Side-chain substitutions in a nanobody against a bacterial carrier domain

The target is a carrier domain-containing protein from bacteria, and the sequence used here may represent a single domain of it: MKNQDILNKVATSFSRVLEHNNFTLTESTTANDVDGWESITHMMIISDIEKSFNIKFKLMDLMNMDTVGDLIKAIDKELNAIHS

Its binding site spans helices and adjoining loops, where methionines and leucines lie beside polar and acidic residues. The binder is a nanobody with this starting sequence: QVQLVESGGGLVQAGGSLRLSCAASGSTSRILIMGWYRQAPGKQRELVAAIAINGSTTYADSVKGRFTISRGNAKNTVYLQMNSLSVEDTAVYYCAAKNVAQGRLPPGDDRSLYWGQGTQVTVSS

Residues are numbered sequentially along each chain, not by an antibody convention. All structures and binding outcomes here are computed predictions, and none has been measured. Each mutant is compared with the best design so far, called the parent.

With isoleucine in place of Ala50 in CDR2 and phenylalanine in place of Lys98 in CDR3, the first mutant is predicted to bind more weakly. The binder's Ala50 only grazes target Leu59, whereas Lys98 rests against target Met63, hydrogen-bonds to the backbone of Met65 and forms a salt bridge with Asp66. Phenylalanine cannot supply those polar interactions, but the mutant cannot be placed reliably on the target, and either substitution could be responsible.

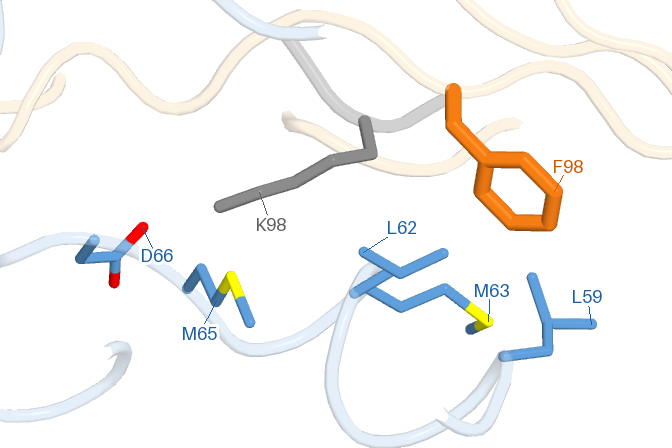
Phenylalanine in place of Lys98 near target Met63, Met65 and Asp66, with the old side chain gray, the new one orange and target residues blue. In every panel, a dashed line is a polar contact in that particular model; some don't hold up in repeat predictions, and the text doesn't count them.

With serine in place of Ile31 in CDR1, predicted binding comes out weaker than for the parent. The isoleucine only brushes target Ser39, and the mutant has no dependable pose. So slight a contact does not explain the loss, though isoleucine may help shape its own loop.

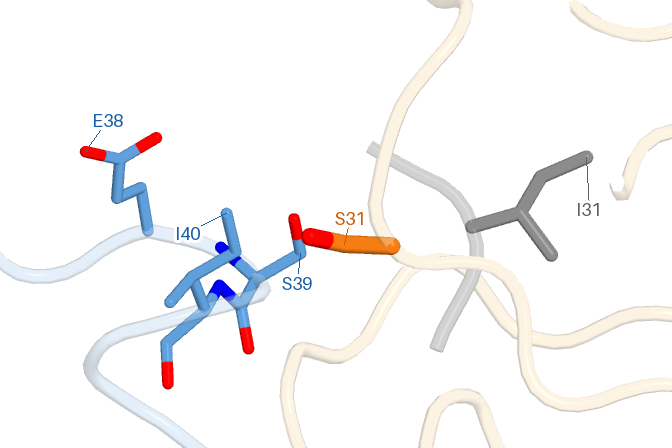
Serine in place of Ile31, laid onto the parent's pose, beside target Glu38, Ser39 and Ile40.

Leucine in place of Lys98 is a predicted setback. Leucine could in principle lie against target Met63, but it has no amine to offer Asp66 or the Met65 backbone, and again no reliable pose emerges. This single substitution suggests that the lysine's charged tip matters.

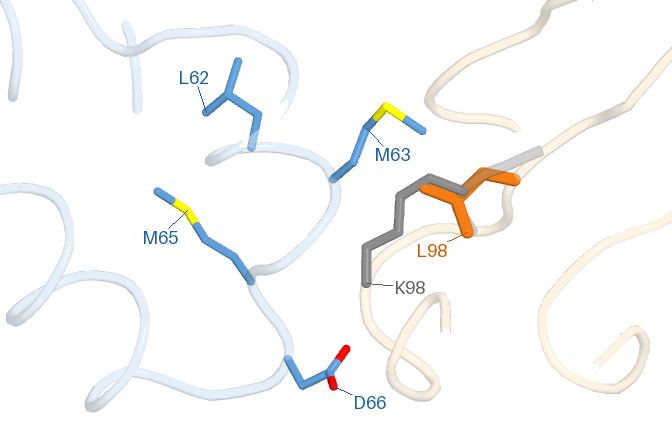
Leucine in place of Lys98, near target Met63, Met65 and Asp66.

The mutant with tryptophan in place of Thr58 in CDR2 and arginine in place of Leu113 in CDR3 is predicted to bind far more strongly. Threonine meets only target Leu59, while the broad indole ring also covers Met60. Binder position 113 trades a glancing contact with target Met63 for one with Asp66. Elsewhere, binder Arg30 gains a hydrogen bond to target Asn32, binder Val100 shifts from target Ser39 to Trp37, and framework Tyr37 leaves target Met63. Greater hydrophobic burial and better charge matching may both contribute. Both substitutions are carried forward in the new parent.

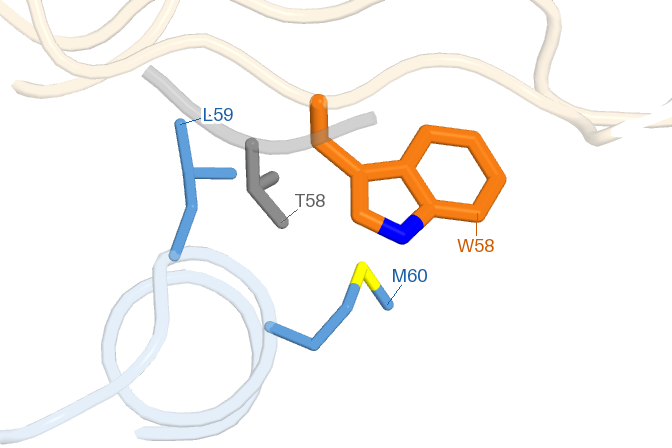
Tryptophan in place of Thr58, with target Leu59 and Met60.

With asparagine in place of Arg111 in CDR3, computed binding is about equal to the parent's. Neither side chain holds a steady contact with the target in this background, which probably explains the indifference. Arginine stays.

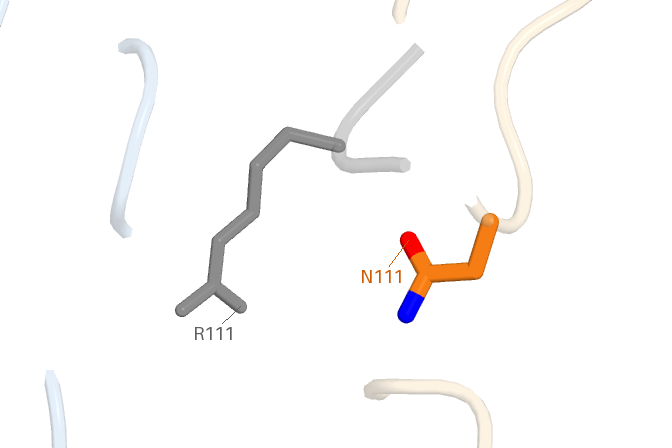
Asparagine in place of Arg111, with the parent laid onto the mutant's pose and no target residue close enough to draw.

Glutamine in place of both Arg30 in CDR1 and Ala101 in CDR3 is a large predicted setback. Arg30 hydrogen-bonds to target Asn32 and the Trp37 backbone, whereas its replacement bonds to the Ser39 backbone. The binder's Ala101 lies against target Trp37 and Asp66 and shares a main-chain hydrogen bond with Ala31, but glutamine only skims Ala31, Asn32 and Asp66. Binder Gly103 also loses its main-chain bond to target Asp66. CDR3 appears to be unseated, although the two substitutions cannot be judged separately.

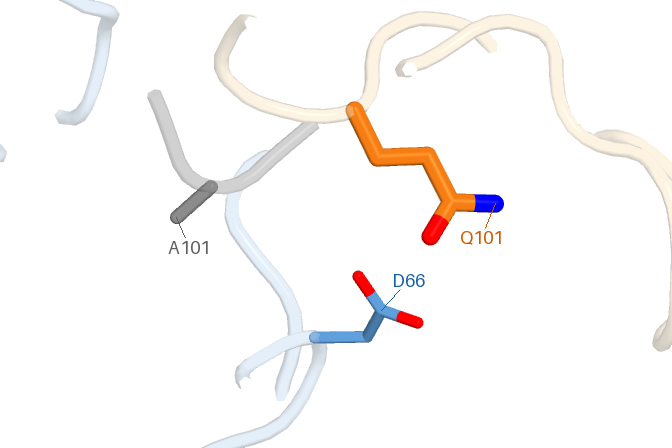
Glutamine in place of Ala101 near target Asp66, with the parent laid onto the mutant's pose.

The mutant with isoleucine in place of Leu32 in CDR1 is expected to bind no differently. Both isomers touch target Ser39 and His42, but only leucine reaches Met43. Their similar size and hydrophobicity seem sufficient here, and leucine is retained.

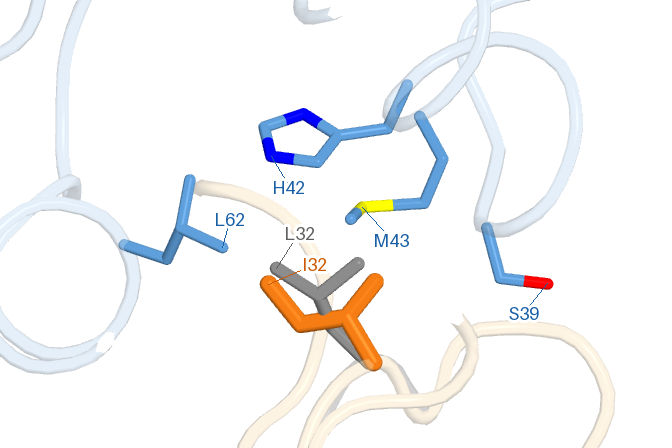
Isoleucine in place of Leu32, among target Ser39, His42, Met43 and Leu62.

With phenylalanine in place of Ala101, modelled binding comes out stronger than for the parent. The main-chain bond to target Ala31 and the contacts with Trp37 and Asp66 persist, while the ring extends to His42, Met65, Thr67, Val68 and Leu71. It apparently fills a largely nonpolar pocket that a methyl group leaves vacant. Binder Ser29 gains a main-chain bond to target Ser39 and binder Arg104 settles against target Thr67, although binder Gly103 gives up its bond to target Asp66. This mutant becomes the parent.

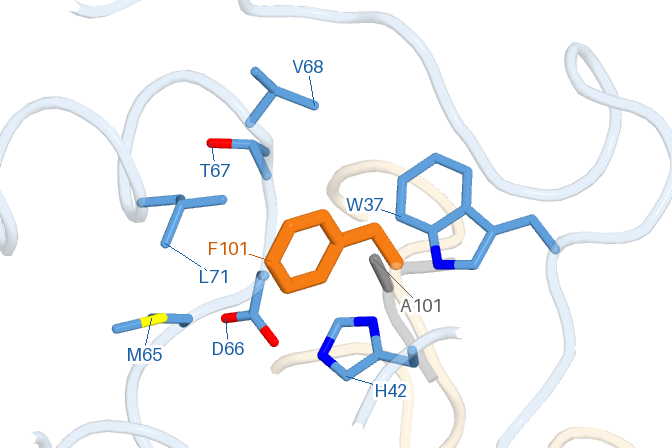
Phenylalanine in place of Ala101, with target Trp37, His42, Met65, Val68 and Leu71.

Leucine in place of both Phe101 and Arg113 amounts to a predicted setback. Leu101 keeps much of the ring's packing but falls short of target Val68 and Leu71. In the parent, Arg113 now hydrogen-bonds to the backbone of target Met63, which a leucine side chain cannot do. Binder Trp58 also loses touch with target Leu59. A less fully occupied pocket, the missing bond or both may account for the result.

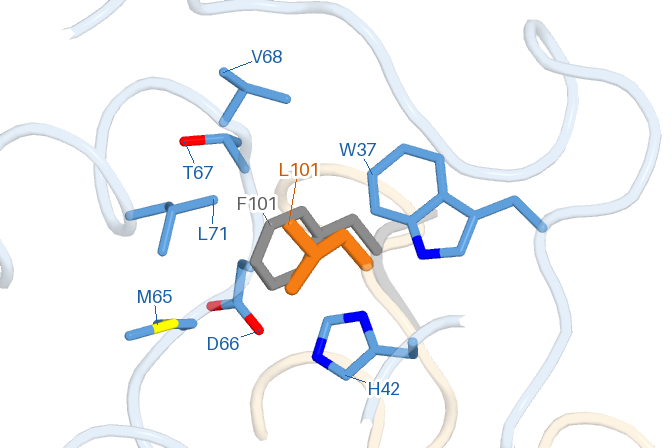
Leucine in place of Phe101, with target Trp37, His42, Val68 and Leu71.

The mutant with methionine in place of Phe101 is predicted to bind more weakly. Methionine preserves the main-chain bond to target Ala31 and most pocket contacts, yet misses Val68 and Leu71, and binder Arg104 comes away from target Thr67. Hydrophobicity alone seems insufficient, perhaps because a slender, flexible chain fills this space less well than a rigid ring.

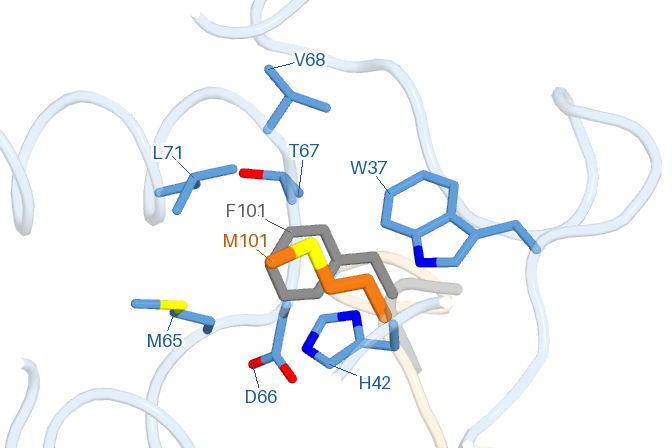
Methionine in place of Phe101, with target Trp37, Thr67, Val68 and Leu71.

With proline in place of Val100 in CDR3, predicted binding is far weaker than for the parent. Valine sits against target Ala31 and His42, while proline keeps His42 and exchanges Ala31 for Trp37. Binder Ser29 loses a main-chain bond to target Ser39, and binder Ser112 gains a hydrogen bond to target Asp66. These modest shifts hardly explain so large an effect. Proline may instead constrain the backbone unfavorably just before Phe101.

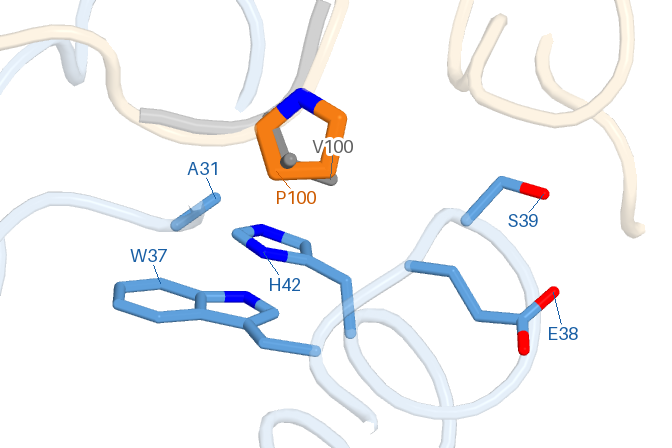
Proline in place of Val100, near target Ala31, Trp37, Ser39 and His42.

Histidine in place of Phe101 is computed to be a large setback. It keeps the bond to target Ala31 and adds one to the Met65 backbone, but loses contact with His42, Val68 and Leu71. A smaller, polar ring is probably costly to bury here, and the added hydrogen bond does not appear to compensate.

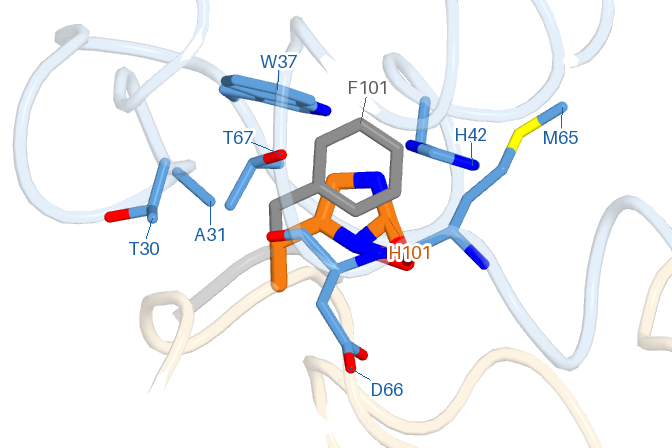
Histidine in place of Phe101, with target Ala31, Trp37, His42 and Met65.

The mutant with methionine in place of Arg111 and phenylalanine in place of Arg113 is expected to bind more weakly. In the present parent, Arg111 forms a salt bridge with target Asp66, whereas methionine finds no lasting contact. The binder's Phe113 leans on target Met63 but forfeits the hydrogen bond to its backbone. Removing positive charge beside an acidic patch is a plausible cause, though neither substitution is isolated.

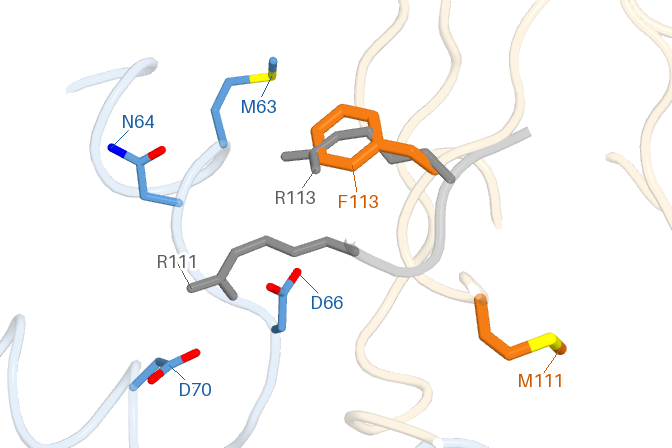
Methionine in place of Arg111 and phenylalanine in place of Arg113, near target Met63, Asp66 and Asp70.

With serine in place of Asn54 in CDR2, modelled binding comes out about level with the parent's. Asparagine rests on target Met43, which the shorter serine scarcely reaches, so this contact seems to contribute little. The parent is kept.

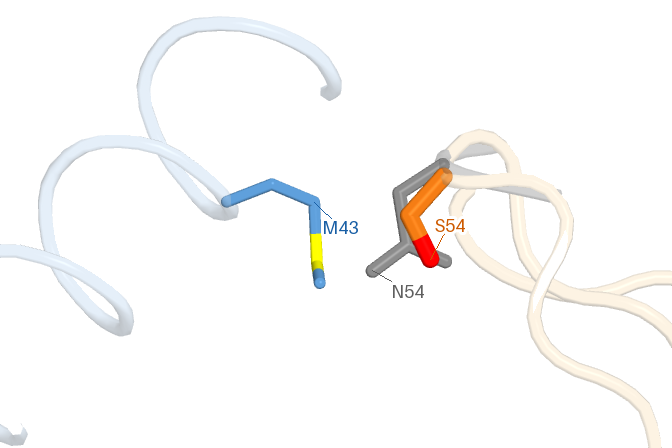
Serine in place of Asn54, beside target Met43.

Glutamine in place of Ser29 in CDR1 is predicted to be a neutral change. The hydrogen bond to target Glu38 disappears, but the main chain still bonds to target Ser39. This position probably works chiefly through its backbone, and serine remains.

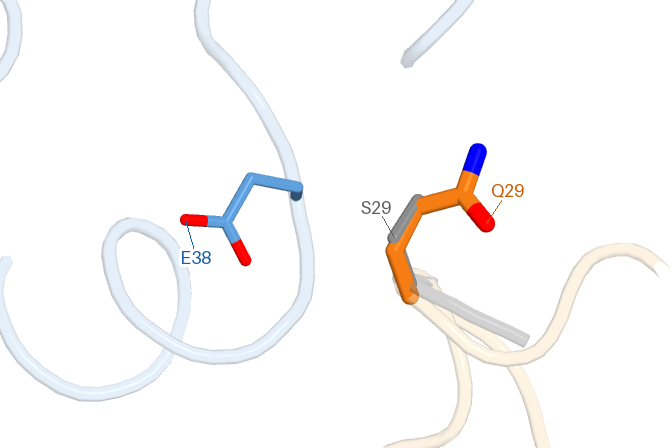
Glutamine in place of Ser29, beside target Glu38.

The mutant combining methionine in place of Phe101 with leucine in place of Arg113 is predicted to bind more weakly. Here methionine does reach target Leu71, though still not Val68. Leucine only grazes target Met63, without arginine's hydrogen bond, and binder Arg104 again leaves target Thr67. Methionine alone gives a similar outcome, so the share due to position 113 is unresolved.

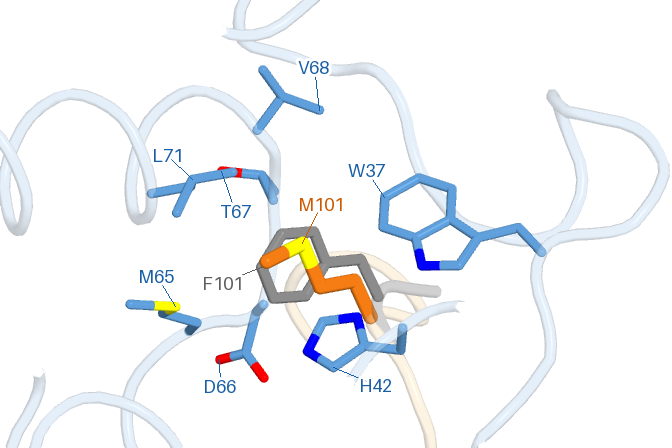
Methionine in place of Phe101, among target Trp37, His42, Val68 and Leu71.

The best design overall carries tryptophan in place of Thr58, phenylalanine in place of Ala101 and arginine in place of Leu113. It has a confidently modelled interface and is predicted to bind far more strongly than the starting nanobody. Its sequence is: QVQLVESGGGLVQAGGSLRLSCAASGSTSRILIMGWYRQAPGKQRELVAAIAINGSTWYADSVKGRFTISRGNAKNTVYLQMNSLSVEDTAVYYCAAKNVFQGRLPPGDDRSRYWGQGTQVTVSS

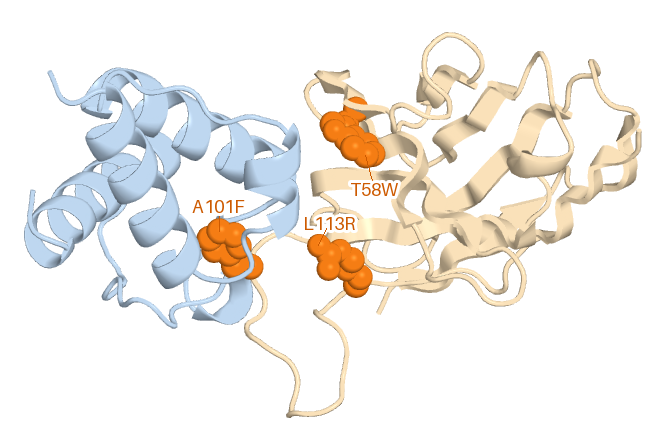
The whole final complex, with the target pale blue, the binder pale orange and the side chains that differ from the start as orange spheres.

Against this target, the predictions favor a large, nonpolar aromatic ring at binder position 101, reaching past target Trp37 and His42 to Val68 and Leu71. They also favor Trp58, over target Leu59 and Met60, together with Arg113, a gain that belongs to the pair. Positive charge appears to suit the patch around target Asp66 and Asp70, with the clearest evidence for binder Lys98 and further salt bridges from Arg104 and Arg111. Valine is worth keeping at position 100, as are Ile31 and, less certainly, Arg30, while positions 29, 32 and 54 tolerate the mild changes tried. The predictions disfavor hydrophobic replacements for Lys98, proline at position 100, and a smaller, more flexible or more polar side chain at position 101.